Q: What are the target and the starting design?

A: The target is a DUF3558 family protein from Dietzia, possibly a single domain of it: MAAGVVLSGCASTDGGEDTSTTTSPAAAEKPGNPWDLPIEQRPALFDPCAEIPIEAIEEGVGKAVQPIESLTRHEPGTLMSCGWKSPEVHFSALSTWKAREEYLADRAFVVRDREYRKSGRTSLRLVEKGDTLGGTCLQLFFTSAGTVWLRLDSTDGLGRFKGKELVNACDALDAATESVLPFVPKGDFK

The starting design is a 66-residue minibinder: MEIDLSGLSEKERKEFEEFAKQYLKYRKEVGGTPRSFNSFFYQFPIDRNSEALQEVMEEFKKEVNK

In silico complex, binder last:
Amino acid sequence: MAAGVVLSGCASTDGGEDTSTTTSPAAAEKPGNPWDLPIEQRPALFDPCAEIPIEAIEEGVGKAVQPIESLTRHEPGTLMSCGWKSPEVHFSALSTWKAREEYLADRAFVVRDREYRKSGRTSLRLVEKGDTLGGTCLQLFFTSAGTVWLRLDSTDGLGRFKGKELVNACDALDAATESVLPFVPKGDFK
Amino acid sequence: MEIDLSGLSEKERKEFEEFAKQYLKYRKEVGGTPRSFNSFFYQFPIDRNSEALQEVMEEFKKEVNK
């Protein structure tokens, strides 16, 4: 007596494919230039605390670095930042959607080079107005994930950095950024 | 410390107050120097093109670096 074992594949598929299916908006189109979108529709800002490994910072500014907790900002869509200190320098990275022309119009800065080229990248190089010792230098990259700036401040005037006497902080910033730049998003938006 | 805020709009006054609060926190961590002020100021999202706000900021900078 072979029993037909009836599997109750209870596939009751009495579903009307029904009348209207709303298409999911999950297939959003990618913009060509995120800077053309309203800020709230732009991609997430680069997060320097999450994206730059501490080893890259140590390679750039030395093994004795410590985080600067009060420079840690995590305000998605608005500002993301991180900072590190060594005995010789403070180094920081910041991301925001503040545009190139806003930095060019900022009276706190003097433009050292509008298209500074180093390590295969082009950046806006700024120094601070009135910084006669050259103790601060900035490099700004206008990327697909926001404006990313790298900043270096000498802590004791222009002392020494990585075994060399400094002439200005921009030399130290160039040296410090070599290991960091691979983690900075691509782009050179105008 | 007394800084005249009467020239600021309500929005500017709130921006200054938040800046000053956060800067004093930062200053405890890294020490109070003109360079530490500039490092923080240029990272904080504040309208640096407002003349009234910039005058208040310069006065605050002088006060905290005495």
């Amino acid at each position: 007596m072979a029993a037909g074992v009836v599997l109750s594949g209870c596939a009751s598929t009495d579903g009307g494919e029904d009348t209207s299916t709303t298409t999911s908006p999950a297939a959003a189109e990618k913009p060509g230039n995120p800077w053309d979108l309203p800020i709230e529709q732009r991609p997430a800002l680069f997060d320097p605390c999450a994206e730059i490994p501490i080893e890259a910072i140590e390679e750039g500014v030395g093994k004795a670095v410590q985080p600067i907790e009060s420079l840690t900002r995590h305000e998605p869509g608005t500002l993301m930042s991180c900072g590190w200190k060594s005995p010789e320098v403070h180094f920081s990275a910041l991301s925001t959607w503040k545009a190139r022309e806003e930095y060019l119009a900022d009276r706190a800065f003097v433009v050292r080079d509008r298209e500074y080229r180093k390590s295969g990248r082009t950046s806006l190089r700024l120094v601070e107005k009135g910084d006669t010792l050259g103790g601060t230098c900035l490099q700004l990259f206008f990327t697909s994930a926001g404006t990313v700036w790298l900043r270096l401040d000498s802590t004791d005037g222009l002392g020494r950095f990585k075994g060399k006497e400094l002439v200005n902080a921009c030399d130290a910033l160039d040296a410090a950024t070599e290991s960091v730049l691979p983690f900075v998003p691509k782009g050179d938006f105008k | 410390m007394e800084i005249d805020l009467s020239g600021l709009s309500e929005k500017e006054r709130k921006e200054f107050e938040e800046f000053a609060k956060q800067y004093l926190k930062y200053r405890k961590e890294v020490g109070g120097t003109p360079r530490s002020f500039n490092s923080f100021f240029y990272q904080f999202p504040i309208d640096r093109n407002s003349e009234a706000l910039q005058e208040v900021m310069e006065e605050f900078k002088k006060e905290v670096n005495k």

All structures and outcomes here are computed, and none has been checked by experiment.

Q: How does the binder sit?

A: Its first helix sets Y26, E29 and V30 against the target's I68 to L71 stretch. Its second helix lies across the target's strands, where binder S39 hydrogen-bonds to D153 and binder Q43 to S92. In the following loop, binder R48 forms a salt bridge with target D106. This design is the initial reference, meaning the best so far.

Q: What happens with K25R and E29P?

A: The pair is predicted to bind much worse, with no reliable pose. K25 only grazes target S70, but E29 hydrogen-bonds to that serine, the backbone of target E69 and S70, and target K85. Proline lacks the carboxylate and disrupts helices, so it is the likelier culprit, though the replacements are not separated.

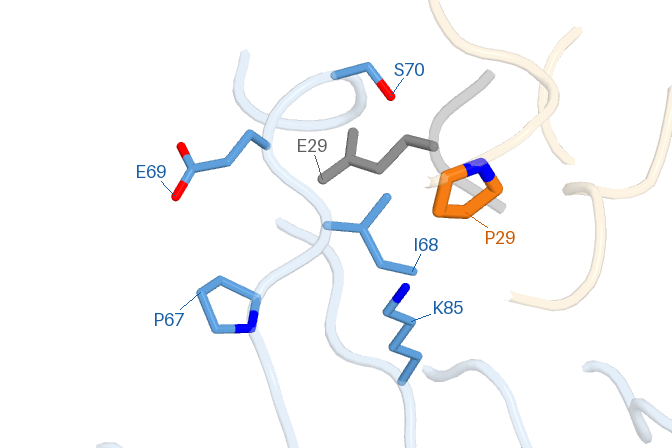
E29P laid onto the earlier pose near target I68, E69, S70 and K85, with the old side chain gray, the new one orange and target residues blue. These views use one predicted model apiece and draw its polar contacts as dashes; a bond that most other predictions lack is treated as absent in the text.

Q: And Y26Q?

A: The calculation strongly disfavors it. The tyrosine rests against target I68, S70 and L71, whereas glutamine yields no dependable pose. A broad ring probably covers those hydrophobic side chains better than a slim, polar amide.

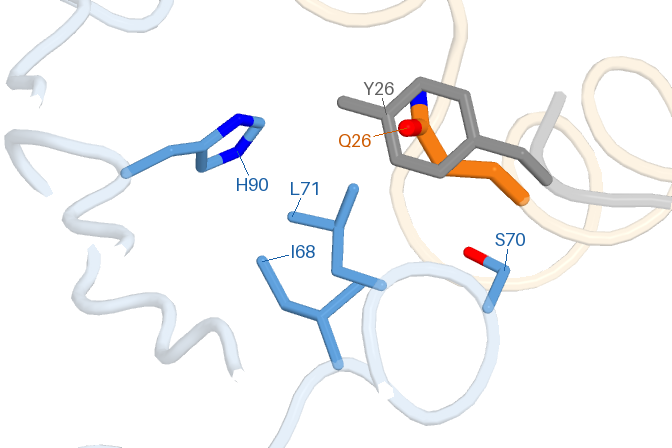
Y26Q beside target I68, S70 and L71.

Q: What about F40L with Q43M?

A: Predicted binding is essentially unchanged. F40 leans on target L71, which leucine only brushes. Methionine gives up Q43's hydrogen bond to target S92 and its contact with W149, but still meets L71 and L94 and adds a backbone hydrogen bond to R73. Binder S39 also gains a bond to target R151, so gains may offset losses. The reference stays.

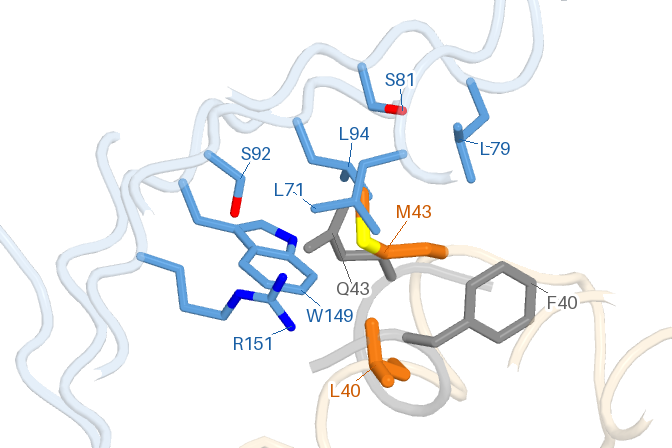
Q43M and F40L among target L71, S92, L94 and W149.

Q: How do Q22I and S36A fare?

A: Together they are expected to enhance affinity, and both enter the reference. Neither original residue has a lasting target contact. I22 just reaches target S70, A36 still touches nothing steadily, and binder Q43 loses contact with target L94. Alanine suits helices better than serine, which might help, but the contacts explain little and neither replacement can be credited alone.

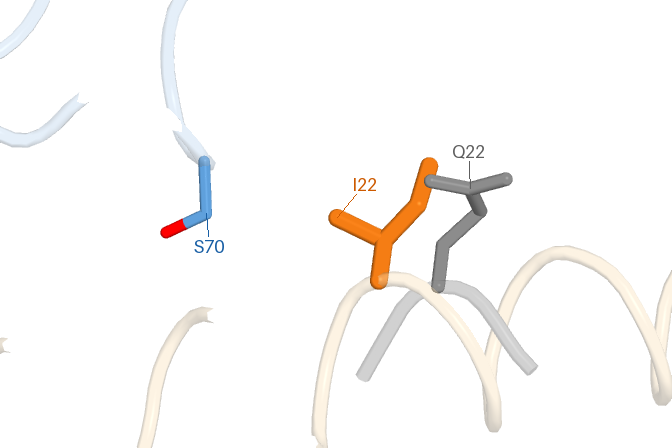
Q22I near target S70.

Q: What does V30Y do?

A: It is expected to make a far weaker binder. Valine nestles against target I68 and H90, and with tyrosine no convincing pose emerges. The large ring plausibly overfills that space.

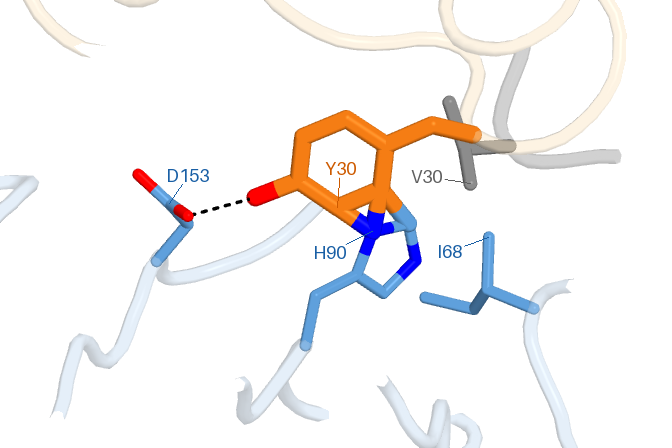
V30Y beside target I68 and H90.

Q: And A52K, in the third helix?

A: It is predicted to improve binding and is carried forward. Neither alanine nor lysine makes steady contact with the target, so the contacts offer no reason.

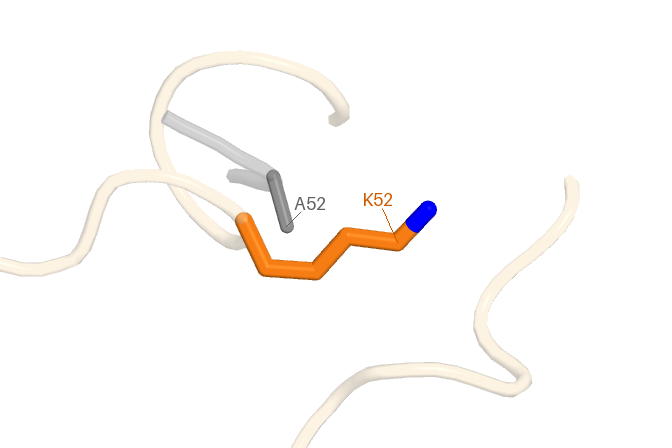
A52K, with no target residue close enough to draw.

Q: What comes of Y42K?

A: Predicted binding is severely impaired. Tyrosine lies against target A108, F109 and E128, while lysine keeps only A108. Losing the other two contacts may be the cost, and a positive charge may be unwelcome near target R151.

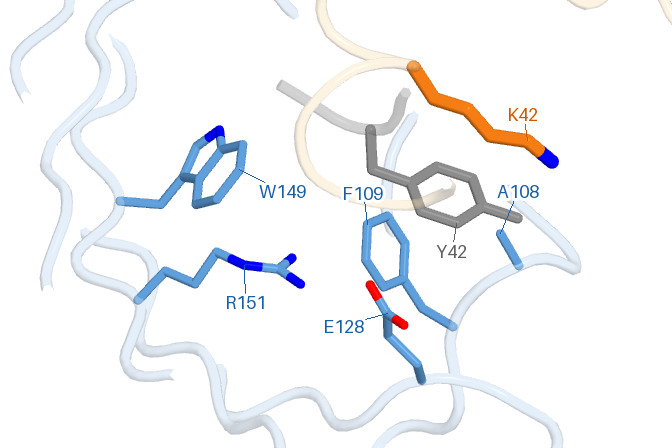
Y42K near target A108, F109, E128 and R151.

Q: What about K25N with E29Q?

A: This pair is strongly disfavored by the calculation, and no trustworthy pose remains. K25's light touch on target S70 is a small stake beside E29's hydrogen bonds around target E69 and S70. Glutamine has glutamate's length without its charge, hinting that the carboxylate matters, although this trial cannot divide the blame.

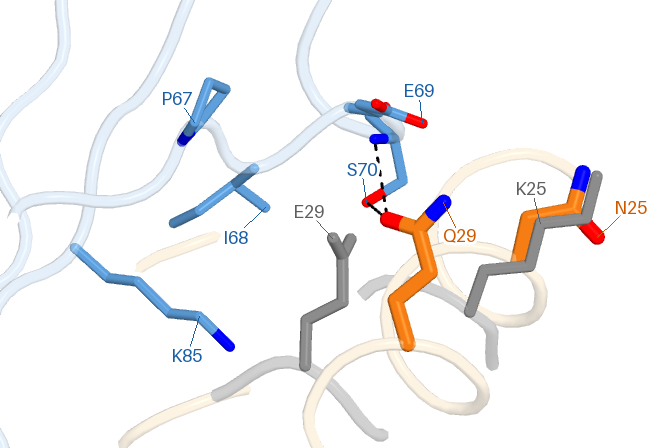
E29Q and K25N near target E69, S70 and K85.

Q: And K25T by itself?

A: It is predicted to bind much worse. Threonine skims target S70 just as lysine does. Elsewhere, binder P45 loses target L79, Q43 trades target R151 for L94, and S39 gains a backbone hydrogen bond to target E128. These shifts do not clearly explain the drop, though threonine's branching next to the backbone may suit the helix poorly.

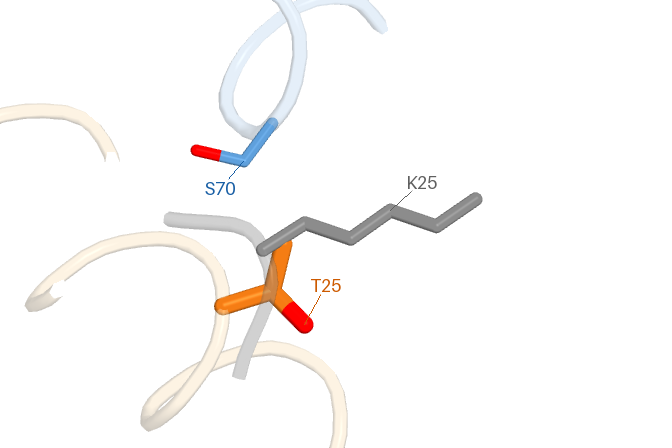
K25T beside target S70.

Q: What does N65L give?

A: An expected stronger binder, which becomes the reference. Position 65, near the binder's end, has no steady target contact before or after. However, binder N38 gains a hydrogen bond to target E128, R35 settles against target D153, and Q43 exchanges target R151 for L94. Any benefit is presumably indirect, perhaps through a steadier third helix.

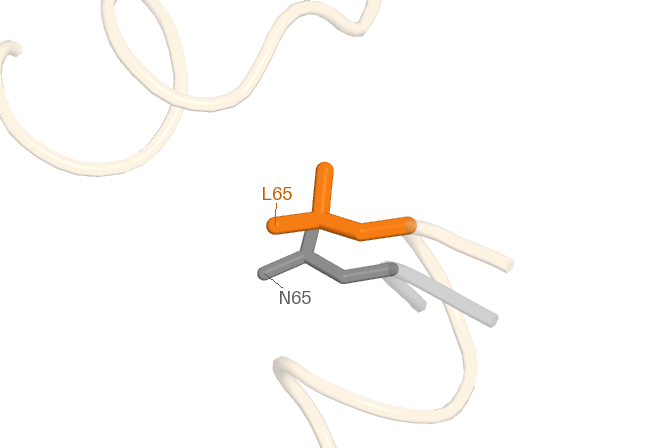
N65L, with no target residue within drawing range.

Q: How about Q43I?

A: It is expected to reduce affinity sharply. Glutamine hydrogen-bonds to target S92 and touches L94 and W149, whereas isoleucine retains only L94. The binder shifts, and its R35 loses a salt bridge to target D131 along with contacts to G135 and T136. Since methionine was tolerated alongside F40L, isoleucine's short, branched shape may matter more than the missing hydrogen bond.

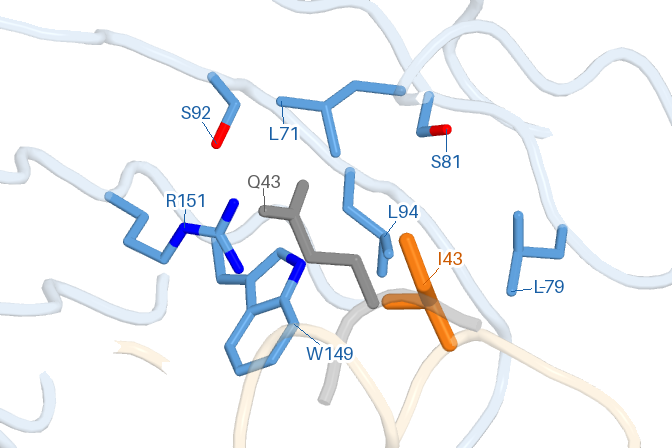
Q43I among target S92, L94 and W149.

Q: And E29W with V30L?

A: The calculation heavily disfavors them and finds no reliable pose. Tryptophan cannot reproduce E29's bonds around target E69 and S70, and leucine may crowd valine's place by target I68 and H90. Either could be responsible.

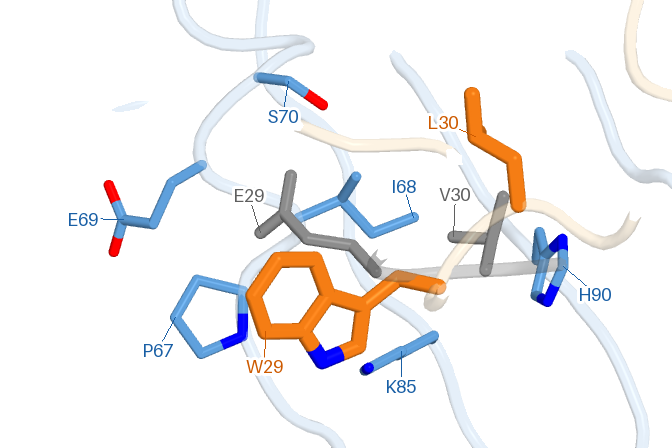
E29W and V30L laid onto the earlier pose near target I68, E69, S70 and H90.

Q: What happens when Y26Q is paired with R35M?

A: Binding is predicted to be far worse, without a credible pose. The ring on target I68 and L71 is gone, and methionine can form neither R35's salt bridge to target D131 nor its hydrogen bond to T136. Y26Q was already heavily disfavored alone, so the cost of R35M is unknown.

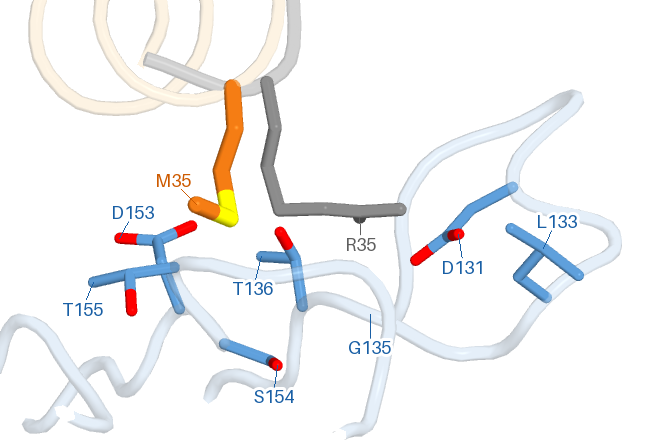
R35M near target D131, G135, T136 and D153.

Q: What about E29N?

A: It is predicted to impair binding greatly, leaving the pose unresolved. Asparagine is shorter and neutral, and probably cannot sustain glutamate's bonds to target S70 and the neighboring backbone. Here the loss belongs to position 29 alone.

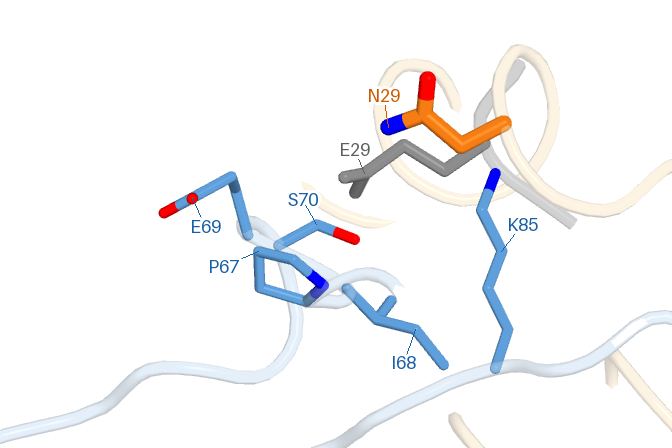
E29N laid onto the earlier pose beside target E69, S70 and K85.

Q: And K25N with Y42E?

A: Expected affinity is about the same, so the reference stands. N25 grazes target S70 as lysine does. E42 keeps tyrosine's contacts with target A108, F109 and E128 and adds a salt bridge to R151. That may offset its like charge near target E128, which also loses its hydrogen bond from binder N38. A ring at 42 thus seems dispensable, and the tolerance of N25 points to E29Q as the earlier pair's problem.

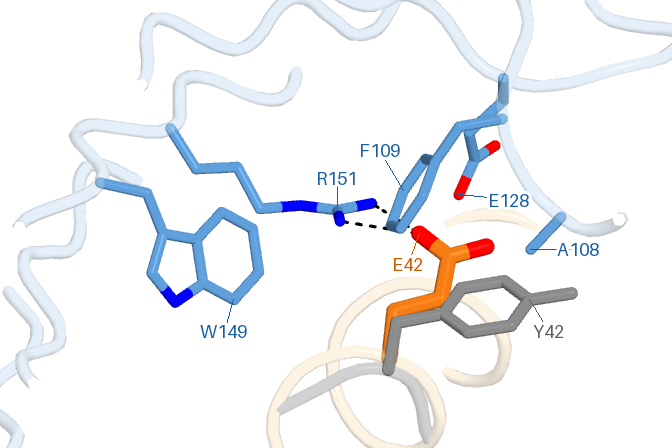
Y42E near target A108, F109, E128 and R151.

Q: How do E29K and S39N turn out?

A: They are expected to give a much weaker binder. Lysine replaces E29's hydrogen bonds with one to the backbone of target T72, and asparagine loses S39's bonds to target R151 and D153. The binder moves toward target E75 and T78, pulling its Y26 and V30 off target I68. Charge reversal may drive the move, but neither replacement is isolated.

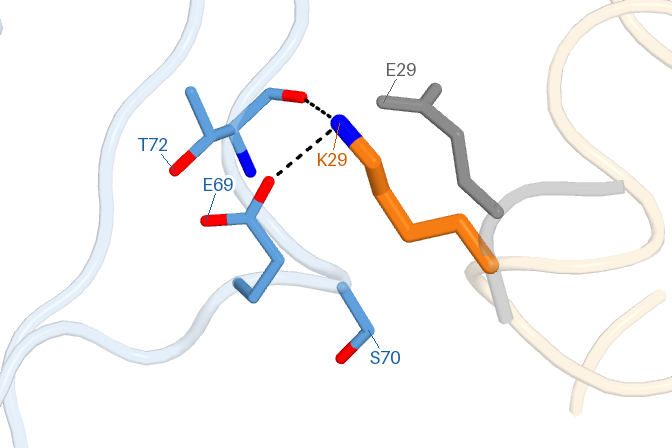
E29K near target E69, S70 and T72, with the old binder laid onto the new pose.

Q: And Y26Q alone on the current reference?

A: It is again strongly disfavored by the calculation. With the ring removed from target I68 and L71, no dependable pose appears, so the accumulated replacements do not seem to compensate.

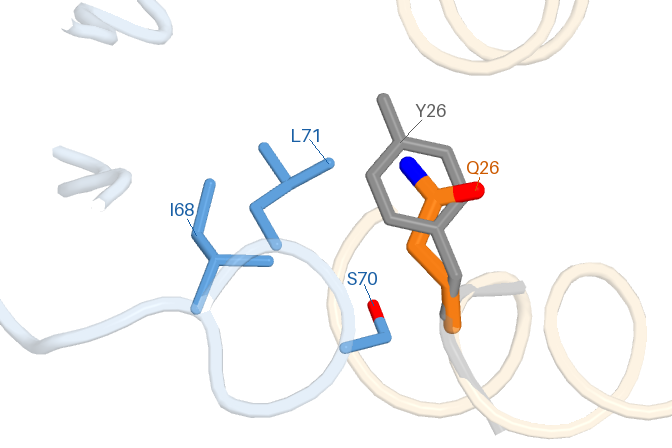
Y26Q next to target I68, S70 and L71.

Q: Which design is best overall?

A: The one carrying Q22I, S36A, A52K and N65L. It is predicted to bind far better than the start, with a confidently modelled interface, although none of its replacements makes substantial target contact: MEIDLSGLSEKERKEFEEFAKIYLKYRKEVGGTPRAFNSFFYQFPIDRNSEKLQEVMEEFKKEVLK

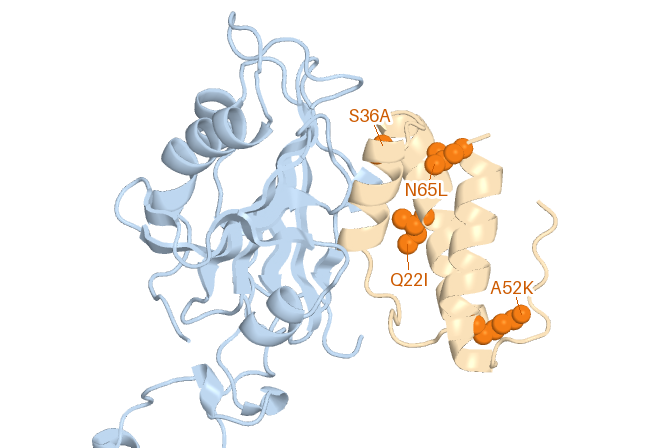
The final complex, with the target pale blue, the binder pale orange and side chains that differ from the start as orange spheres.

Q: What does this target want from a binder?

A: On the first helix, the predictions favor an aromatic Y26 against target I68 and L71, a glutamate at 29 bonding around target E69 and S70, and a compact V30 by target H90. On the second, they favor a long, unbranched residue at 43 and a side chain at 42 that reaches target F109, either tyrosine or, at least alongside K25N, glutamate.

The modelled interface also pairs binder R35 with target D131, N38 with E128, S39 with R151 and D153, and R48 with D106, while binder F44 and P45 rest on target R73. None of these binder residues is tested alone.

The predictions argue against replacing E29, and against glutamine at 26, a bulky ring at 30, lysine at 42, and threonine at 25 or isoleucine at 43. They favor preserving the central contacts and seeking gains outside them.